Reading a helical binder against RuvA, one substitution at a time

The target is the Holliday junction branch migration complex subunit RuvA from Bdellovibrionota, part of the machinery that moves DNA crossovers along. The site poses a mixed chemical problem. Target residues Val156, Leu159, Val160, Ile163, Met179, Leu184, Ile211 and Leu215 offer greasy surface, while Lys152, Glu155, Asp157, Asp164, Glu183 and Glu208 place charges among them. A binder must bury oily side chains against the first group and answer the second with suitable charges. Here the binder is a 68-residue minibinder with three helices.

Everything below, structures and outcomes alike, was computed, not measured in a laboratory. Each step is compared with the running best, the design carried forward so far.

Target sequence: MIGYIQGTVLFSDGNEIIVGTNSGIGYQIFYKKVLVEGRIASLFVSHIIRENAQELYGFCSLREKKLFEMMLTVKGVGPKSAFVLISTLGVLQTIDSVNFENKKILSSVPGIGQKTSAQIILDLKDKINKIKMYSDARVVLDIDTTKETVYKGLEVDNLVEMIDTMDMSDSKIMNDTIMACKELGFKEDKIIPLAQKILESNNISKPEQLIHLVLKEI

Starting binder sequence: SQRLFARVTLYFLRFYLEADPGERAQYRRYVEKLLARFERLVAAGGDPLPVPPDVAARIIRLVRDVLQ

The predicted pose of the binder on its target:
Amino acid sequence: MIGYIQGTVLFSDGNEIIVGTNSGIGYQIFYKKVLVEGRIASLFVSHIIRENAQELYGFCSLREKKLFEMMLTVKGVGPKSAFVLISTLGVLQTIDSVNFENKKILSSVPGIGQKTSAQIILDLKDKINKIKMYSDARVVLDIDTTKETVYKGLEVDNLVEMIDTMDMSDSKIMNDTIMACKELGFKEDKIIPLAQKILESNNISKPEQLIHLVLKEI
Amino acid sequence: SQRLFARVTLYFLRFYLEADPGERAQYRRYVEKLLARFERLVAAGGDPLPVPPDVAARIIRLVRDVLQ
């Protein structure tokens, strides 16, 4: 059973990494951050063996790894759901959500429904604080923040396009602008004249362009 | 509507990603507020033109991953 891997980052894309060891073996590991390729990385890993799959899930601390493994003891929680939960909430918020029985936060995680959230709380309420016995010391990892920003920006752009394709209505440039700025606390009587002025003097083709300019001048 | 708040949340996440350090905290607060509204609309249901549940989940996960 593989619990820890150290080696050179050969590939990293924000979903998985490949770490090459001195033995000449490269390990594919699920990991949510983009690491600097060519640098040495050290990770705690959980080796999941199923009928049709072997997977490695990577963590920056022993506490994260142990929390992941504890999540797997809960009926309805698979490895991918547990990994997304910990990657999304982190260790501290996961522990707090169980201790305070916050089903809403747990069920906000993709792949975790209301029933599974309740099961997590029920099964782990008496165990969850034992995770604190494991070290939360983070192993040193070189995060490529520039590539992180690019990849996250591309995913945002893809999701916007998917939503726009679903919406068959005409341009929502003014409507989206008014509603976004109002939700943020600005008054409509300040928003509309400014937005109209910007539209008259600029070639705006997308709502986010108008929103950005309004927010800069308001 | 779910689609409106999905779009606007994503617009502000893009602003956050591109923001200078001095602006980042304010855009973070905007994104958090917009996400909370989107989550409430998804949980409430009843929207005649909703965001598909898998797309909604992807949006929520992406926002939380970025703000982490």
């Amino acid at each position: 059973m593989i619990g820890y891997i150290q080696g050179t980052v050969l590939f990293s894309d924000g979903n998985e990494i490949i770490v090459g060891t001195n033995s000449g073996i490269g390990y594919q590991i699920f990991y949510k951050k983009v690491l600097v390729e060519g640098r040495i990385a050290s990770l705690f890993v959980s080796h999941i063996i199923r009928e049709n799959a072997q997977e490695l899930y990577g963590f920056c601390s022993l506490r994260e790894k142990k929390l992941f493994e504890m999540m797997l003891t809960v009926k309805g929680v698979g490895p991918k759901s547990a990994f997304v939960l910990i990657s999304t909430l982190g260790v501290l918020q996961t522990i707090d959500s169980v201790n305070f029985e916050n089903k809403k936060i747990l069920s906000s995680v993709p792949g975790i429904g209301q029933k599974t959230s309740a099961q997590i709380i029920l099964d782990l309420k008496d165990k969850i604080n034992k995770i604190k016995m494991y070290s939360d010391a983070r192993v040193v990892l070189d995060i490529d923040t520039t590539k992180e920003t690019v990849y996250k920006g591309l995913e945002v752009d893809n999701l916007v396009e998917m939503i726009d394709t679903m919406d068959m209505s005409d341009s929502k440039i003014m409507n989206d602008t008014i509603m976004a700025c109002k939700e943020l606390g600005f008054k409509e009587d300040k928003i509309i004249p400014l937005a109209q002025k910007i539209l008259e003097s600029n070639n705006i083709s997308k709502p986010e362009q108008l929103i950005h300019l309004v927010l800069k001048e308001i | 509507s779910q689609r409106l708040f999905a779009r606007v949340t994503l617009y502000f996440l893009r602003f956050y990603l591109e923001a200078d350090p001095g602006e980042r905290a304010q855009y973070r607060r905007y994104v958090e507020k917009l996400l909370a509204r989107f989550e409430r609309l998804v949980a409430a249901g009843g929207d005649p033109l909703p965001v598909p549940p898998d797309v909604a989940a992807r949006i929520i996960r992406l926002v939380r991953d970025v703000l982490q």

Step 1 was L35F/V66A, in helices 2 and 3. Together the substitutions were predicted to stabilize the complex strongly, and both were carried forward. The starting design had no reliable modelled placement, so old and new contacts cannot be compared. In the new model, binder Ala66 lay against target Lys152, while Phe35 had no lasting target contact. These contacts do not explain so large a gain.

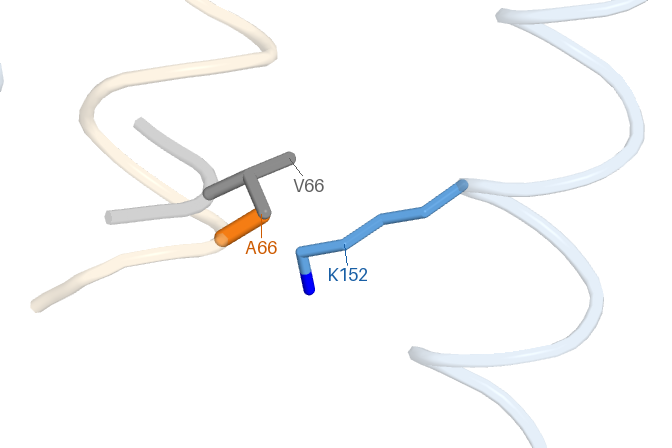
Close-up of V66A near target Lys152, with the old side chain in gray, the new one in orange and the target's residues in blue. Dashes in these pictures mark polar contacts in a single prediction; the discussion ignores those that don't recur across predictions.

Step 2 was L10W/A57P, in helices 1 and 3. The pair was predicted to destabilize the complex strongly, and the running best stayed as it was. Leu10 had been packed against target Val156, Leu159 and Val160, and Ala57 against target Pro110. With both changes, no reliable placement remained. Proline tends to disrupt helices, which may have contributed, but the two effects were not separated.

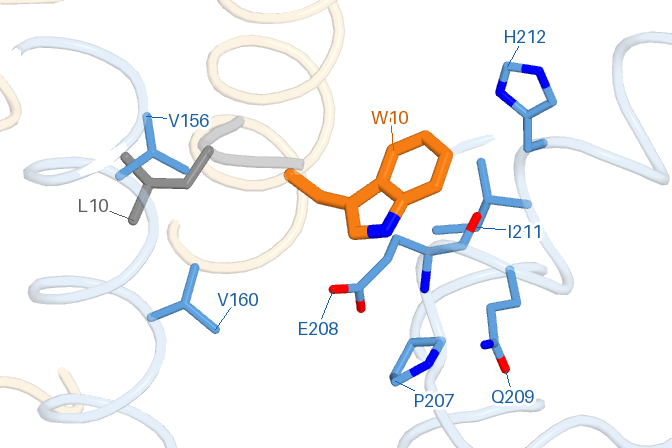
Close-up of L10W, laid onto the earlier design's pose, with target residues including Val156, Val160, Glu208 and Ile211.

Step 3 was F15Q/A25P/R29Q, in helices 1 and 2. It was predicted to leave stability about unchanged, so none of the three was kept. Phe15 had touched target Glu208, Ile211 and His212; Gln15 kept only His212. Positions 25 and 29 had no lasting target contact before or after. Nearby, Leu4 gained contact with target Asp176 and Pro207, while Arg7 lost salt bridges to Asp167 and Asp176. These gains and losses may have offset one another.

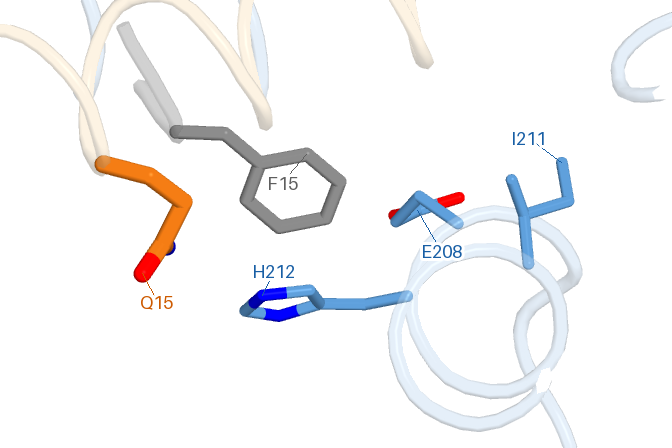
Close-up of F15Q with target residues Glu208, Ile211 and His212.

Step 4 was F15Q/L49D, joining the same helix 1 change to one in a loop. This pair was predicted to stabilize the complex, and both substitutions were carried forward. Gln15 again kept only target His212, and position 49 had no lasting target contact either way. Elsewhere, Arg3 moved its hydrogen bond from the backbone of target Met166 to that of Ile163, and Phe5 gained contact with Met179. The contacts do not show which substitution helped.

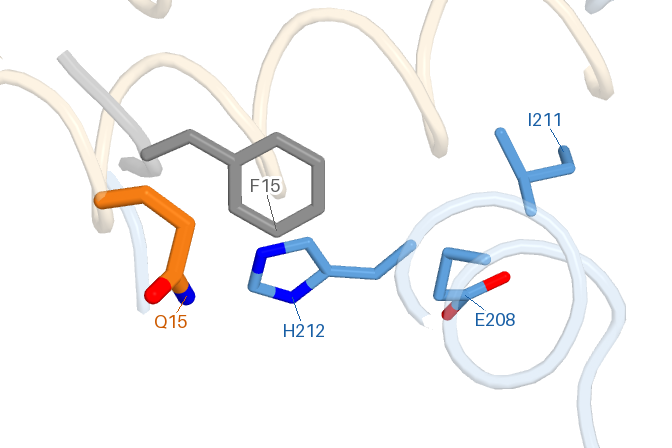
Close-up of F15Q with target residues Glu208, Ile211 and His212.

Step 5 was R7K/V8L/R14T, all in helix 1. The trio was predicted to destabilize the complex strongly and was not kept. Lys7 held the salt bridge to target Asp164 but lost the one to Glu208, and Leu8 added contact with Ile211. Arg14 had bridged target Asp157 and hydrogen-bonded to the backbone of Gly153; Thr14 did neither. Losing a positive charge beside Asp157 is a plausible cause, though not an isolated one.

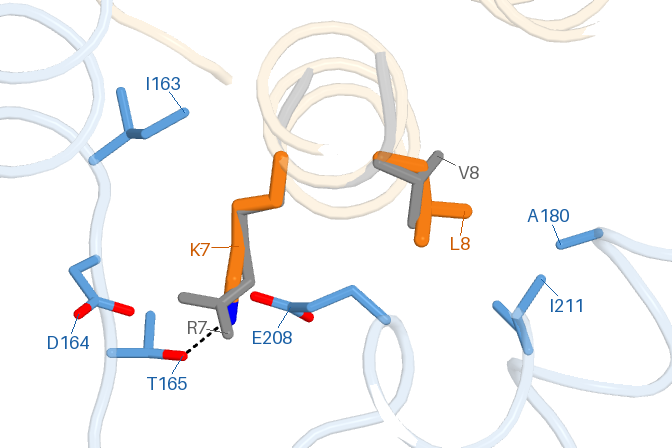
Close-up of R7K and V8L, with the old binder laid onto the new pose and target residues including Ile163, Asp164, Glu208 and Ile211.

Step 6 was F5N/R37L, in helices 1 and 2. Its predicted effect was again to destabilize the complex strongly, so the running best stood. Phe5 had packed on target Met179, Ala180 and Glu183; Asn5 made no lasting contact. Leu37 still touched Glu183 but could not form Arg37's salt bridge with it. The likely cost was an oily contact and a charge pair lost together.

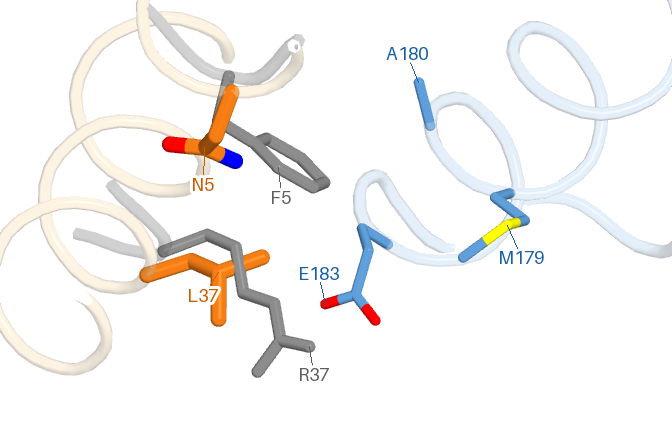
Close-up of F5N and R37L with target residues Met179, Ala180 and Glu183.

Step 7 was F12D/R40L, also in helices 1 and 2. The complex was predicted to be strongly destabilized, and neither change was kept. Phe12 had packed against target Ile211, His212 and Leu215, whereas Asp12 only grazed the last two. Leu40 lost Arg40's salt bridge to target Glu183, and the hydrogen bonds from Tyr11 and Tyr27 to His212 disappeared. A charged Asp probably suits this greasy patch poorly.

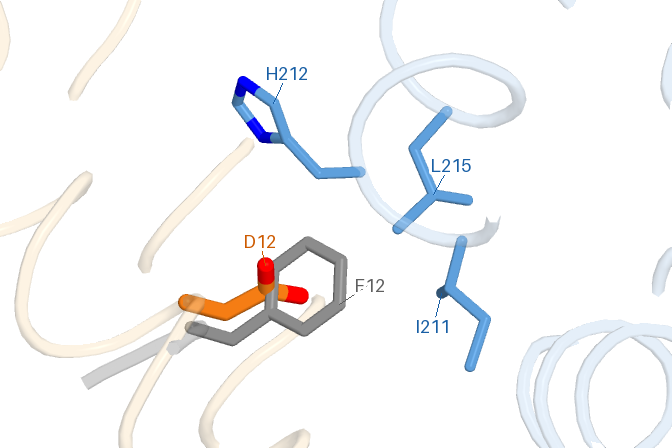
Close-up of F12D with target residues Ile211, His212 and Leu215.

Step 8 was L10Q/V51T, in helix 1 and a loop. It was predicted to destabilize the complex strongly and was set aside. Gln10 kept target Val156 and gained a hydrogen bond to Asp157, but lost Leu159 and Val160. Thr51 made only slight contact with target Ile163, where Val51 had packed. The new polar contact apparently did not repay the lost oily ones.

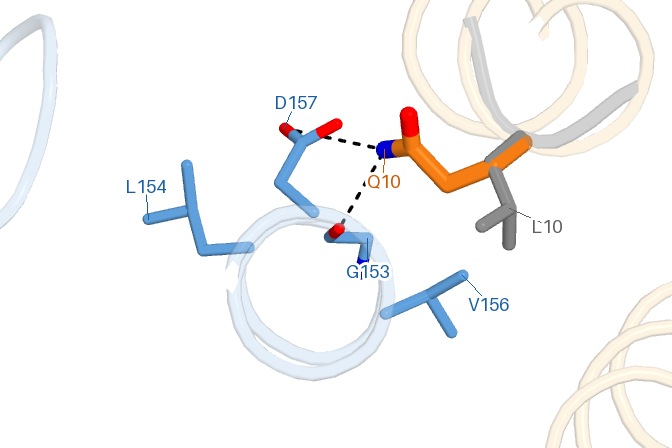
Close-up of L10Q, with the old binder laid onto the new pose and target residues Gly153, Leu154, Val156 and Asp157.

Step 9 was R7K/R58K, in helices 1 and 3. Predicted stability was about unchanged, so the running best was retained. Lys7 kept its salt bridge to target Asp164 but lost Glu208. Lys58 kept contact with Leu159 but lost the salt bridge to Glu155, which binder Arg61 then picked up. Binder Asp65 also gained a salt bridge to target Lys152. Such replacement charge pairs may have balanced the losses.

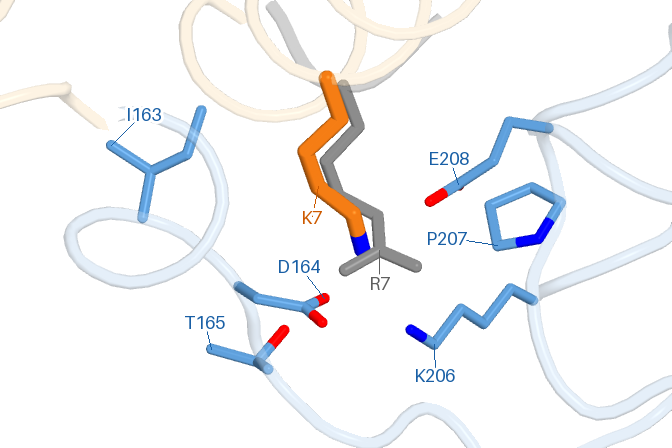
Close-up of R7K with target residues including Ile163, Asp164, Lys206 and Glu208.

Step 10 was R7L/V8F/L10I, all in helix 1. Together they were predicted to destabilize the complex strongly, and none was kept. Leu7 still packed on target Ile163 but lost both salt bridges, to Asp164 and Glu208. Phe8 spread over more of the target, including Ala180, Pro207 and Ile211, while Ile10 lost contact with Val156. The added aromatic contact evidently did not make up for the other changes, perhaps chiefly the lost charge.

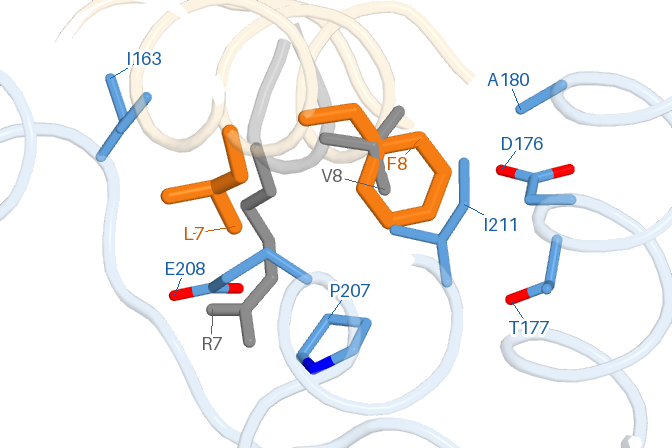
Close-up of R7L and V8F with target residues including Ile163, Asp176, Ala180, Glu208 and Ile211.

Step 11 was K33R/P48D, in helix 2 and a loop. The predicted stability barely moved, and the running best was unchanged. Binder Arg33 kept its packing on target Leu184, and its hydrogen bond shifted from the backbone of Leu184 to that of Glu183. Position 48 had no lasting target contact in either form. Both residues at 33 are long and positively charged, which fits the small effect.

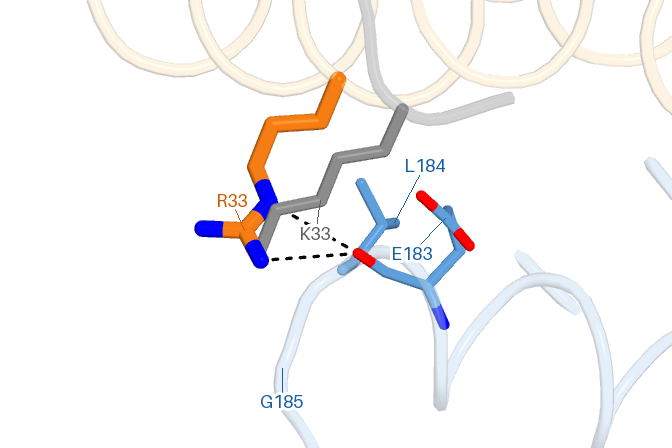
Close-up of K33R with target residues Glu183, Leu184 and Gly185.

Step 12 was S1D/Y27H, at the chain start and in helix 2. It too was predicted to leave stability about the same, and neither substitution was carried forward. Asp1 gained a salt bridge to target Lys172 but sat near the like-charged Asp176. His27 lost Tyr27's packing and hydrogen bond to target His212. A mixed gain at one end may have offset the loss at the other.

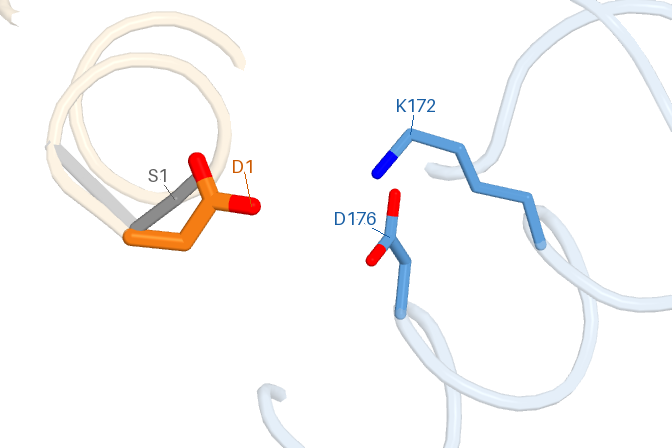
Close-up of S1D, with the old binder laid onto the new pose and target residues Lys172 and Asp176.

Step 13 was A6K/R58A, in helices 1 and 3. The pair was predicted to destabilize the complex, and the running best stayed in place. Lys6 gained packing on target Ile163 and a hydrogen bond to the backbone of Leu159. Ala58 lost Arg58's salt bridge to Glu155 and nearly all contact with Leu159. The short side chain at 58 may have cost more than Lys6 supplied.

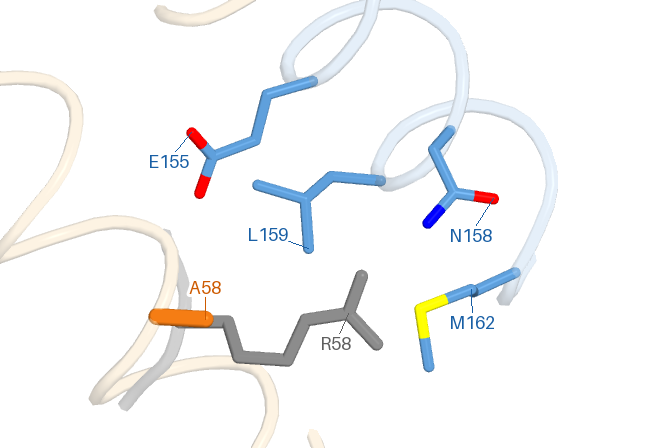
Close-up of R58A with target residues Glu155, Asn158, Leu159 and Met162.

Step 14 was R7K/L13P, both in helix 1. It was predicted to destabilize the complex strongly, with no reliable placement left, and was not kept. Arg7 had paired with target Asp164 and Glu208, and Leu13 had packed on Val156. Since R7K had been nearly neutral alongside R58K, suspicion falls on L13P: proline within a helix commonly disturbs it.

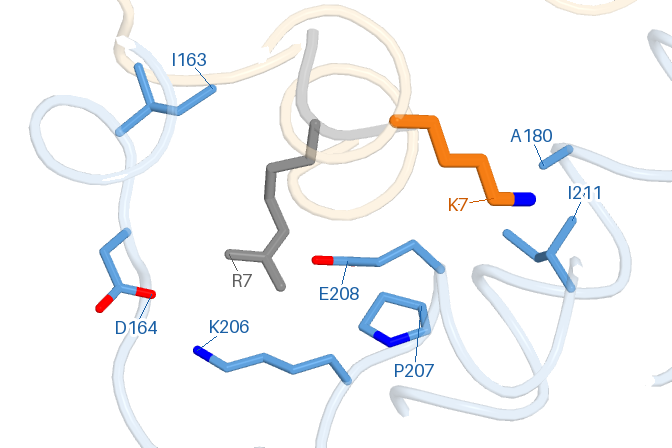
Close-up of R7K, laid onto the earlier design's pose, with target residues including Ile163, Asp164, Lys206 and Glu208.

Step 15 was L17F/L34F/D47E, in helices 1 and 2 and a loop. The trio was predicted to stabilize the complex, and all three were carried forward. Leu17 had touched only target Lys152; Phe17 also reached Thr149 and Gly153. Phe34 kept Leu184 and added Ala180, while position 47 had no lasting target contact before or after. Larger aromatic surfaces may account for the gain, though the three were not tried separately.

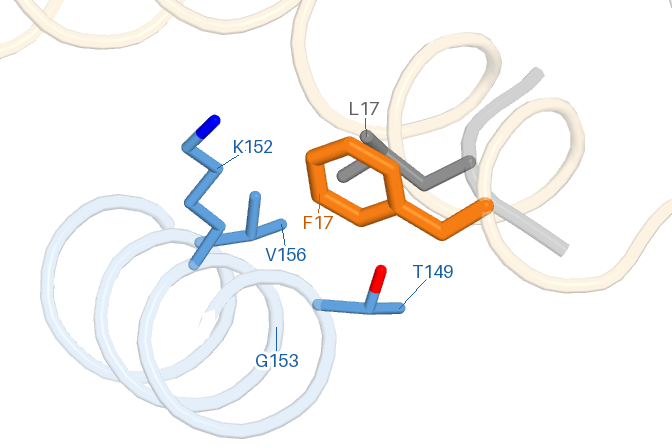
Close-up of L17F with target residues Thr149, Lys152, Gly153 and Val156.

Step 16 was L10W/L62M/A66I, in helices 1 and 3. It was predicted to destabilize the complex, and the running best was kept. The binder's pose shifted: Trp10 kept target Val156 but exchanged Leu159 and Val160 for Met133 and Leu154. Met62 lost contact with Lys152, and Ile66 packed on Lys132 and Met133. Bulkier side chains at 10 and 66 may have favored the shift, at the expense of contacts made by Arg7 and Leu13.

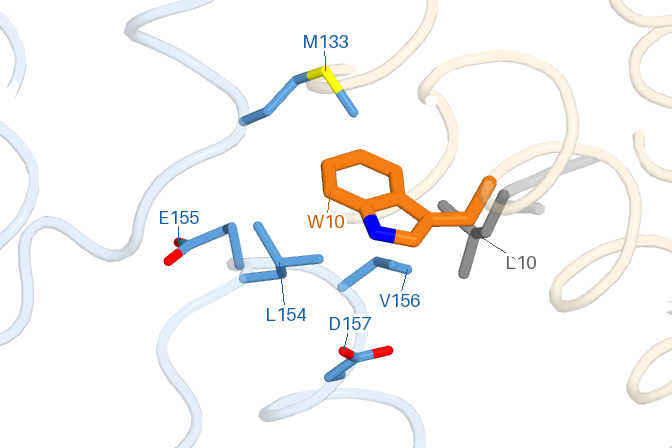
Close-up of L10W, with the old binder laid onto the new pose and target residues including Met133, Leu154, Val156 and Asp157.

Step 17 was L10H/L62R, again in helices 1 and 3. The complex was predicted to be strongly destabilized, and neither change was kept. His10 gained a hydrogen bond to target Asp157 but lost Leu159. Arg62 kept Glu155 and Val156 but lost Lys152, whose like charge would be unwelcoming. The pose shifted, and Arg14 lost its packing on Gly153 and Val156.

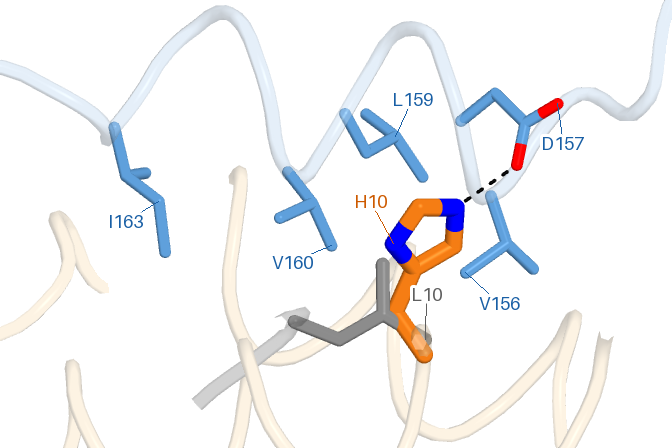
Close-up of L10H with target residues Val156, Asp157, Leu159, Val160 and Ile163.

The overall best was therefore the design from step 15, which carries L35F/V66A, F15Q/L49D and L17F/L34F/D47E. It was predicted to be far more stable in complex than the starting design.

Final binder sequence: SQRLFARVTLYFLRQYFEADPGERAQYRRYVEKFFARFERLVAAGGEPDPVPPDVAARIIRLVRDALQ

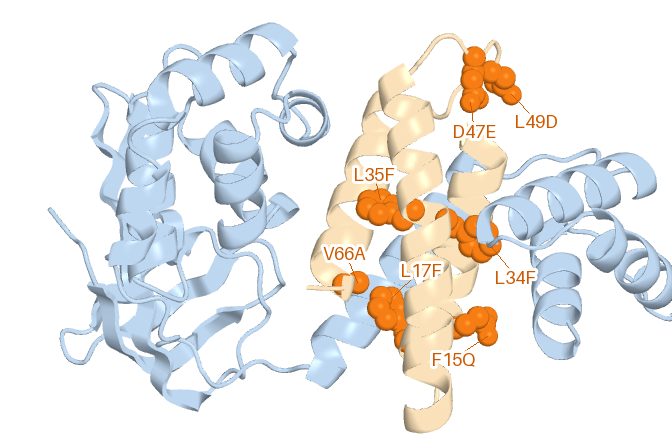
The whole final complex, with the target in pale blue, the binder in pale orange and the side chains that differ from the start as orange spheres.

For this target, the predictions favor a helix 1 that is oily where it meets oily surface. Leu10 sits against Val156, Leu159 and Val160; every set that replaced it, with Trp, Gln, Ile or His, was predicted to do worse, though always with other changes present. Phe5 suits Met179 and Ala180, and Phe12 suits Ile211 and Leu215; polar replacements there belonged to losing pairs. Phe17 and Phe34 are favored as part of a winning trio, while position 15 accepts Gln.

Charge should match its neighbor. The predictions favor Arg14 facing Asp157, Arg37 and Arg40 facing Glu183, and a positive residue at 7 facing Asp164 and Glu208. Lys was tolerated at 7 and 58 when both changed together, whereas Leu at 7 and Ala at 58 appeared in losing sets. At 33, Lys and Arg looked interchangeable. What to avoid is proline inside the helices, acidic or polar residues on the greasy patches, and loss of the positive charges that face acidic ones. Because most substitutions came in groups, these are leanings rather than proven rules for single residues.